A phenylalanine, set beside a histidine among mostly charged and polar loop residues, marks this site on a leucine-rich repeat domain-containing protein from Fontibacillus solani. The binder is an antibody Fv, numbered sequentially along each chain. Nothing here is measured: structures and binding effects alike are computed predictions.

Target sequence: MISVHIPEGVTTIGEAAFHFCENLEYVNIPKSMMHIGRNAFDKCNRLQTITIPSDTISIGEAAFCNKGLQSIEVDENNPYYSSEDGILFNKDKTTLLAYPSQRKRPFYLVPSSVTEIADCDRMADIGQIFIPASVTKIGDDAFLGGIVMSIQTTLRIQARMGTCLIKIKPI

Starting design: VH: QVQLVESGGGVVQPGRSLRLSCAASGFTFSRASMHWVRQAPGKGLEWVALILKKSTVKYYSDSVKGRFTISRDNSKNTLYLQLKSLRPDDTAVYYCVGKHRSPSGEEVHHWGQGTLVTVSS VL: DIQMTQSPSSLSASIGDRVTITCRASRHLSDGVNWYQHKPGRAPKLLIYETSNLAAGVPSRFSGSGSGTDFTFTISSLQPEDFATYYCQQEDSAQHAFGGGTKVDIK

Computed backbone of the complex, before any changes:
Amino acid sequence: MISVHIPEGVTTIGEAAFHFCENLEYVNIPKSMMHIGRNAFDKCNRLQTITIPSDTISIGEAAFCNKGLQSIEVDENNPYYSSEDGILFNKDKTTLLAYPSQRKRPFYLVPSSVTEIADCDRMADIGQIFIPASVTKIGDDAFLGGIVMSIQTTLRIQARMGTCLIKIKPI
Amino acid sequence: QVQLVESGGGVVQPGRSLRLSCAASGFTFSRASMHWVRQAPGKGLEWVALILKKSTVKYYSDSVKGRFTISRDNSKNTLYLQLKSLRPDDTAVYYCVGKHRSPSGEEVHHWGQGTLVTVSS
Amino acid sequence: DIQMTQSPSSLSASIGDRVTITCRASRHLSDGVNWYQHKPGRAPKLLIYETSNLAAGVPSRFSGSGSGTDFTFTISSLQPEDFATYYCQQEDSAQHAFGGGTKVDIK
């Protein structure tokens, strides 16, 4: 097991600090952590879980776009971010920020509060995803490689109560 | 049409420097990771360097680390490679490569035609 | 870092033949491999990405498979335009290493 223990008092994980750390299995994020840089844990393909503390105020683009994550948890007292069922959101759940690629579920219902799905450069392993009518913006790289033409078709077809069906092609 | 056009190659003596440029058009440059790949005469492809999209994050092959610097200017749609302390075994065709995903999620690579760098004593 | 061993280094084949090329990584790959075609005097071309996905506009006679450390590239029925050198590449580590290449020649 390869692990990293970041000392209490460290406030910043820099841009790409653990990029391509493909053997990293565990990292503690100390309570003092305020900033997690863009791409910080990108390509950390053995990192399965991460917990975001209450003092974290910024998470850079693609910080958690790796193939190993099963769950991202956020301290409930964090005023900027939240998590639900291991999925990362902003606090009010209007933006879906990261879906862990190893979250093994046959389907996912995007919450009706969500209006935007952010970019992530990693393919999510989702069987079916239901995107509600409230979503008006989907990042160009969201669910990378898994949503082809059917997103536009499915978003125009509301099957039930604002839910739409998108089928993600197998990798 | 998508184009990547390399320039700046030429014949130089060992120990000298060159700067390669790659002008990009026909795709959204800022959404692509950019790479340099080279091929020495009679040899296979060798990855040289990459720079992430929207980023200052850079990686180099061990053969060029400390001597080459990759950079990009997204406002000019241009990729650069500064080659310092050139050696005869740096002699190669240098390819500019852009890698991105299409709106439909397909991986797309764009390659330039290459620029020849010859390092001769 | 991750070394890519590609075999064979060359082969001779006739039009219509099934061609198989292998690539072995020195350790387990999570992201799989890309496969490229390179003809003299031309830029390399992406054929297959992430082990088995066909790039846009690439004929279906090309295919890829494998996982972990062992990857296979296949041309189901060789055509005249397929005589080229083929390369695998990994992107799991920062060193985006290519295999040594396989030259496919006319018999």
């Amino acid at each position: 097991m390869i692990s990293v223990h970041i000392p209490e008092g460290v406030t910043t994980i820099g841009e790409a600090a653990f990029h391509f750390c493909e053997n990293l299995e565990y990292v503690n994020i100390p309570k003092s952590m305020m900033h997690i840089g863009r791409n910080a844990f990108d390509k950390c393909n053995r990192l399965q879980t991460i917990t975001i503390p209450s003092d974290t105020i910024s998470i850079g683009e693609a910080a958690f776009c790796n193939k190993g994550l099963q769950s991202i948890e956020v301290d409930e007292n964090n005023p900027y971010y939240s998590s639900e069922d291991g999925i990362l959101f902003n606090k009010d759940k209007t933006t879906l920020l990261a879906y862990p690629s190893q979250r093994k579920r046959p389907f996912y219902l995007v919450p009706s509060s969500v209006t935007e799905i952010a970019d992530c450069d990693r393919m999510a392993d989702i069987g079916q995803i239901f995107i509600p009518a409230s979503v008006t913006k989907i990042g160009d790289d969201a669910f990378l490689g898994g949503i082809v033409m059917s997103i536009q078709t499915t978003l125009r077809i509301q099957a039930r109560m604002g839910t739409c069906l998108i089928k993600i092609k197998p990798i | 049409q998508v184009q990547l056009v390399e320039s700046g190659g030429g014949v130089v003596q060992p120990g000298r420097s060159l700067r390669l440029s790659c002008a990009a058009s026909g795709f959204t440059f800022s959404r692509a990771s950019m790479h340099w790949v080279r091929q020495a005469p009679g040899k296979g492809l060798e990855w040289v360097a990459l720079i992430l999209k929207k980023s200052t994050v850079k990686y180099y092959s061990d053969s060029v680390k400390g001597r080459f610097t990759i950079s990009r200017d997204n406002s000019k749609n241009t990729l650069y490679l500064q080659l310092k302390s050139l050696r005869p075994d740096d002699t190669a065709v240098y390819y500019c490569v852009g890698k991105h995903r299409s709106p439909s999620g397909e991986e797309v690579h764009h390659w330039g035609q290459g620029t020849l760098v010859t390092v001769s004593s | 870092d991750i070394q890519m061993t590609q075999s064979p280094s060359s082969l001779s084949a006739s039009i219509g033949d099934r061609v198989t090329i292998t690539c072995r990584a020195s350790r387990h790959l999570s992201d799989g491999v890309n496969w490229y075609q390179h003809k003299p005097g031309r830029a390399p071309k992406l054929l297959i990405y992430e082990t088995s996905n066909l790039a846009a506009g690439v004929p279906s006679r090309f295919s890829g498979s494998g996982s972990g450390t062992d990857f296979t590239f296949t041309i189901s029925s060789l055509q005249p335009e397929d005589f080229a050198t083929y390369y695998c590449q990994q992107e799991d580590s920062a060193q985006h290493a290519f295999g040594g290449g396989t030259k496919v020649d006319i018999k």

Each trial is compared with the parent, the best design so far.

Consider heavy-chain S104G with light-chain H28W. Is the pair predicted to raise, lower or preserve binding? It preserves it, and the parent stays. Position 104 makes no steady target contact as serine or glycine, and the new Trp28 only grazes target Arg46.

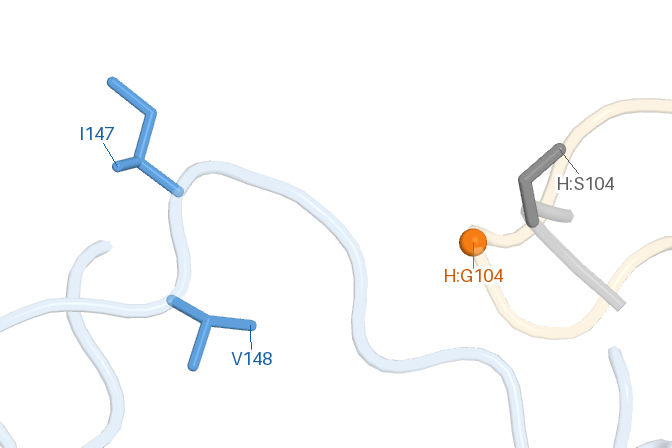
Heavy-chain S104G near target Ile147 and Val148, with the old side chain gray, the new one orange and target residues blue. In every panel, a dashed line is a polar contact in that particular model; the text counts only contacts that most of the models share.

What does heavy-chain K54Y/S104G do to the modelled interaction? Nothing notable, so the parent stands. Lys54 has a salt bridge to target Glu61 and a backbone hydrogen bond to target Arg38. Tyrosine rests against both and hydrogen-bonds to Glu61, which may compensate for the lost charge. Gly104 stays clear of the target.

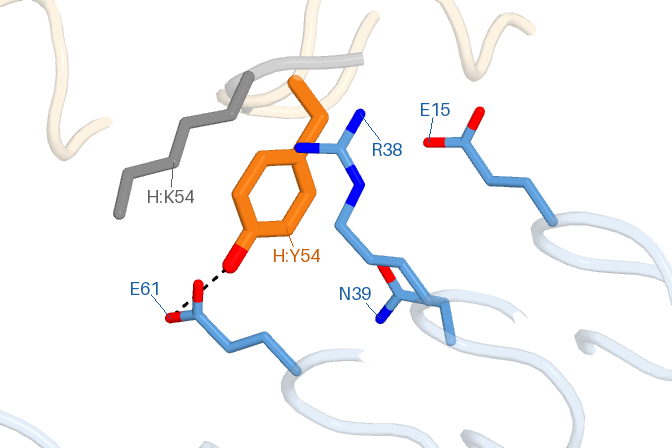
Heavy-chain K54Y with target Glu15, Arg38, Asn39 and Glu61.

Is heavy-chain S30I/S104G deleterious to predicted binding? No, it is advantageous, and this design becomes the parent. Position 30 has no steady contact before or after, while Gly104 now brushes target Gly145, Gly146 and Val148. Such faint contacts hardly explain the gain, and neither mutation can be credited alone.

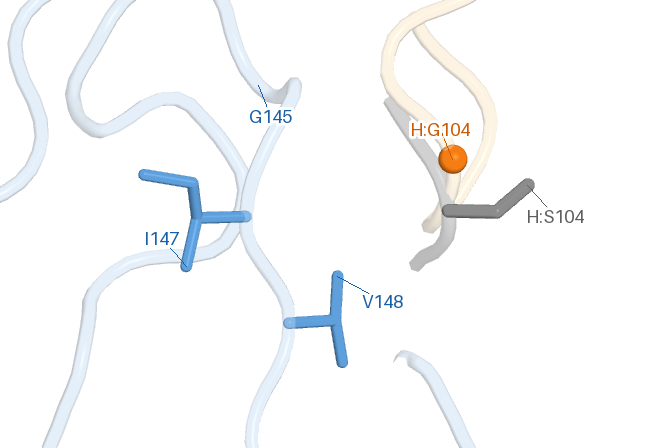
Heavy-chain S104G with target Gly145, Ile147 and Val148.

If we make heavy-chain L52I and light-chain H28W, do we lose predicted affinity? No, we gain it, and both are carried forward. Isoleucine lies against target His19 as leucine does, keeping a nonpolar surface on the ring. Trp28 has no steady contact, whereas His28 skims target Arg46. The contacts leave the improvement unexplained.

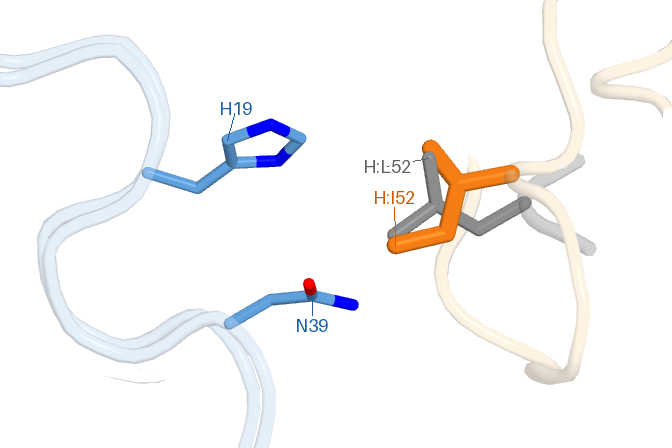
Heavy-chain L52I with target His19 and Asn39.

Consider light-chain S93I/A94W. Does modelled binding rise, fall or hold? It falls sharply, and the pair is dropped. In the parent's CDR-L3, Ser93 lightly touches target Phe20 and Glu22, and Ala94 sits against Phe20. The mutant cannot be placed reliably on the target, perhaps because the larger side chains crowd that ring.

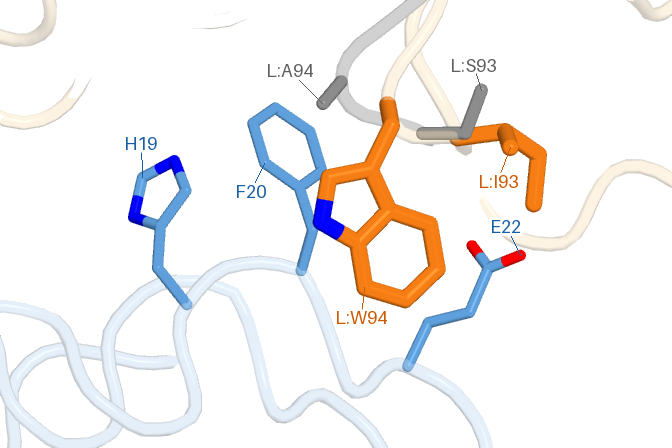
Light-chain S93I/A94W with target His19, Phe20 and Glu22.

What does light-chain S93N/H96L do to the predicted interaction? It loosens it, so the parent remains. Asn93 reaches target Glu22 with a hydrogen bond that Ser93 lacks here, but Leu96 scarcely meets target Phe20, against which His96 packs. Losing that ring-to-ring contact may outweigh the new bond.

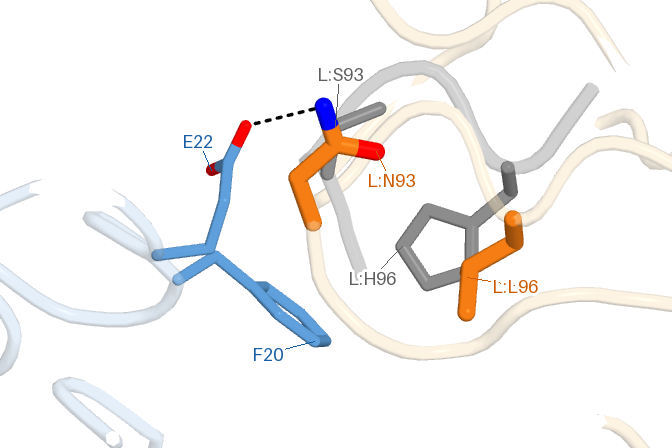
Light-chain S93N/H96L with target Phe20 and Glu22.

Is heavy-chain K54Y with light-chain A94K deleterious to computed binding? Yes, severely, and neither is kept. No dependable binding arrangement emerges. The mutations remove Lys54's charge, now paired with target Glu61 and Asp119, and put a long, charged side chain where Ala94 meets target Phe20. Since an earlier parent tolerates K54Y, suspicion leans toward A94K.

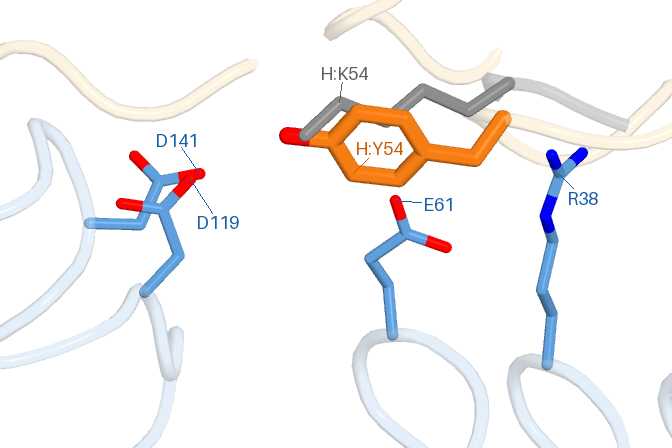
Heavy-chain K54Y with target Arg38, Glu61, Asp119 and Asp141.

If we make heavy-chain Y59K and light-chain E91D, do we lose predicted affinity? Yes, it falls steeply, and the parent stays. Lys59 still lies against target His19 and Phe20, but lacks tyrosine's ring and its hydrogen bond to His19, a plausible cost. Asp91 keeps the backbone hydrogen bond to target Lys43 and adds a salt bridge to it. The binder also shifts, bringing heavy-chain Arg101 onto target Leu144 and parting light-chain Asp31 from target Arg122.

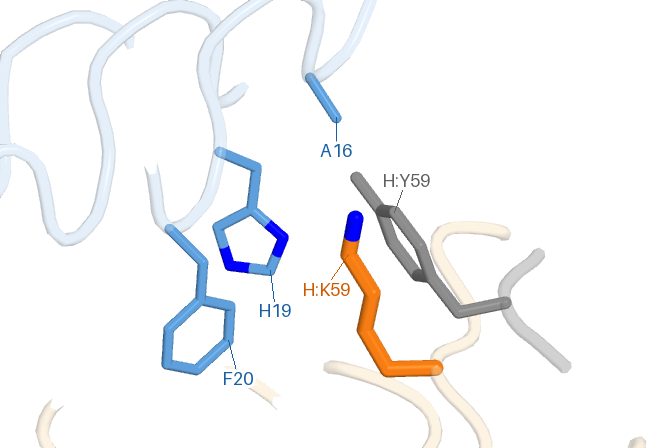
Heavy-chain Y59K with target Ala16, His19 and Phe20.

Consider heavy-chain K54R with light-chain A94G. Is binding expected to rise, fall or hold? It falls a long way, and both are discarded. Arginine retains lysine's bonds to target Arg38, Glu61 and Asp119, whereas glycine, without alanine's methyl group, nearly loses target Phe20 and is the likelier cause. As the Fv moves, light-chain Glu50 pairs with target Arg122, but light-chain Ser30 and Glu91 lose target Asn45 and Lys43, respectively.

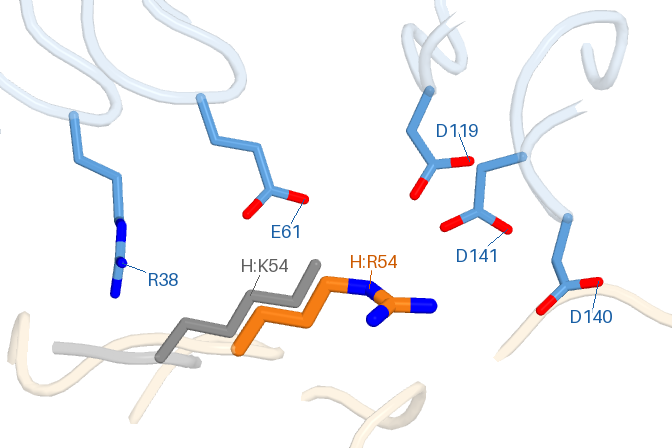
Heavy-chain K54R with target Arg38, Glu61, Asp119, Asp140 and Asp141.

What do heavy-chain V57S and light-chain D92Y do to the modelled interaction? They loosen it greatly and are not retained. The smaller Ser57 gives up most of valine's packing on target Glu15 and Ala16. Tyr92 packs against target Glu22 and hydrogen-bonds to its backbone, but removes a negative charge near target Lys43. The binder shifts, and despite new contacts elsewhere, light-chain Asp31 loses its bonds to target Lys43 and Asn45. Either mutation could be responsible.

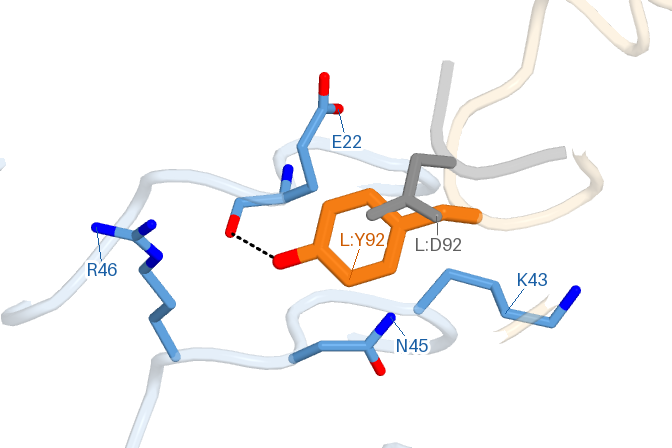
Light-chain D92Y with target Glu22, Lys43, Asn45 and Arg46.

Is heavy-chain L50R/I52V deleterious to predicted binding? Yes, strongly, so the parent is unchanged. Leu50 lies at the edge of target Phe20 and Ile52 against target His19, while the mutant finds no convincing placement. A bulky charge beside Phe20, less nonpolar surface on His19, or both may be at fault.

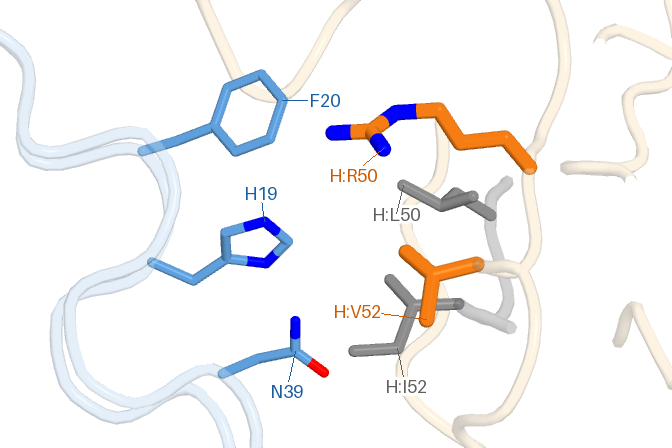
Heavy-chain L50R/I52V with target His19, Phe20 and Asn39.

If we make heavy-chain V57Y/G104E, do we lose computed affinity? Yes, it falls, and the pair is set aside. Tyr57 keeps valine's contact with target Ala16 but not with Glu15, suggesting a poorer fit. Glu104 merely brushes target Gly145, adding a charge with no salt-bridge partner.

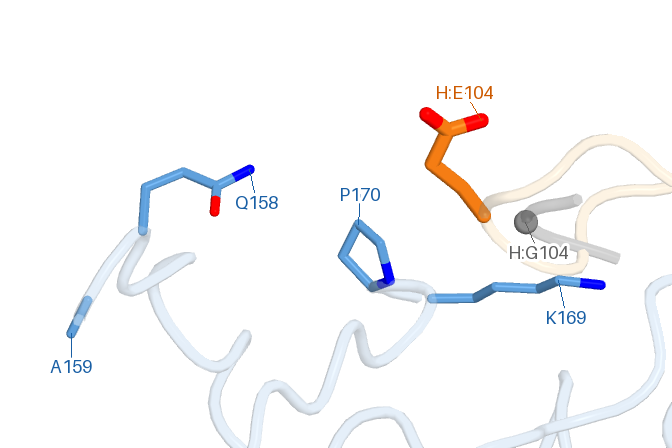
Heavy-chain G104E with target Gln158, Ala159, Lys169 and Pro170.

Consider light-chain L29V/T51A. Does it raise, lower or preserve predicted binding? It raises it, giving a new parent. Neither position contacts the target steadily before or after, so these smaller side chains may act by reshaping CDR-L1 and CDR-L2. The Fv resettles, with light-chain Trp28 against target Asn45 and Arg46 and heavy-chain Arg101 against target Leu144. In exchange, heavy-chain Lys54 loses its backbone bond to target Arg38, and light-chain Asp31 lets go of target Lys43 and Asn45.

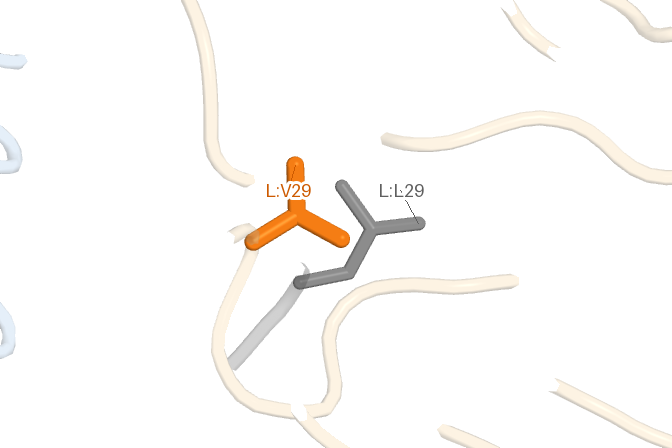
Light-chain L29V, with no target residue close enough to be drawn.

What do heavy-chain P103S and light-chain W28H do to the predicted interaction? They loosen it, and the parent is kept. Position 103 has no steady contact either way. The smaller His28 only skims target Arg46, where tryptophan covers Asn45 and Arg46, and light-chain Ser93 loses its hydrogen bond to target Glu22. The broad ring now seems useful, though removing proline could also matter.

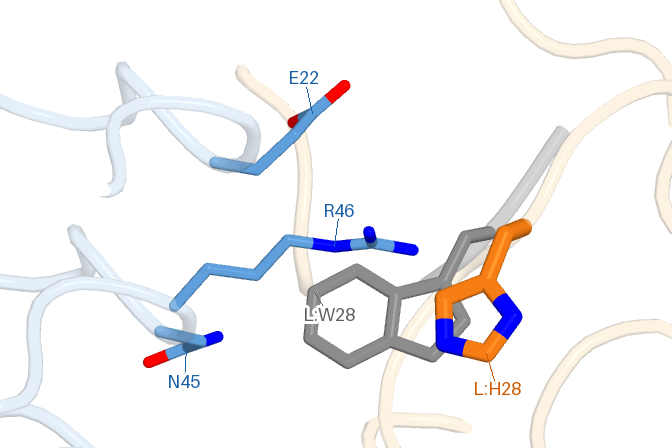
Light-chain W28H with target Glu22, Asn45 and Arg46.

The best design overall carries heavy-chain S30I/L52I/S104G and light-chain H28W/L29V/T51A. It is predicted to bind far better than the start, with a confidently modelled interface.

Final design: VH: QVQLVESGGGVVQPGRSLRLSCAASGFTFIRASMHWVRQAPGKGLEWVALIIKKSTVKYYSDSVKGRFTISRDNSKNTLYLQLKSLRPDDTAVYYCVGKHRSPGGEEVHHWGQGTLVTVSS VL: DIQMTQSPSSLSASIGDRVTITCRASRWVSDGVNWYQHKPGRAPKLLIYEASNLAAGVPSRFSGSGSGTDFTFTISSLQPEDFATYYCQQEDSAQHAFGGGTKVDIK

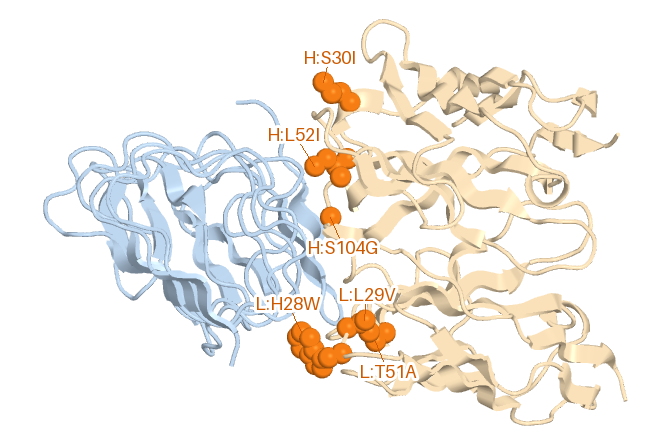
The final complex, with the target pale blue, the binder pale orange and side chains that differ from the start shown as orange spheres.

What does this target want from a binder? The predictions favor a close, largely uncharged fit around its His19 and Phe20, supplied by heavy-chain Ile52 and Tyr59 and light-chain Ala94 and His96. Nearby, compact heavy-chain Val57 suits target Glu15 and Ala16, and light-chain Trp28 covers target Asn45 and Arg46.

Around this core, the favored design matches charges. Heavy-chain Arg31, Lys53 and Lys54 meet the target's acidic Glu61, Asp119, Asp121, Asp140 and Asp141, although position 54 can also take tyrosine. Light-chain Asp31, Glu50 and Asp92 meet the target's basic Lys43, Lys67 and Arg122, and light-chain Arg27 pairs with target Glu22.

The predictions argue against adding charge or bulk beside target Phe20, or stripping away the packing there. Light-chain position 94 looks especially restrictive, since designs with tryptophan, lysine or glycine there all fare far worse. Because every trial pairs mutations, these single-position preferences remain inferences.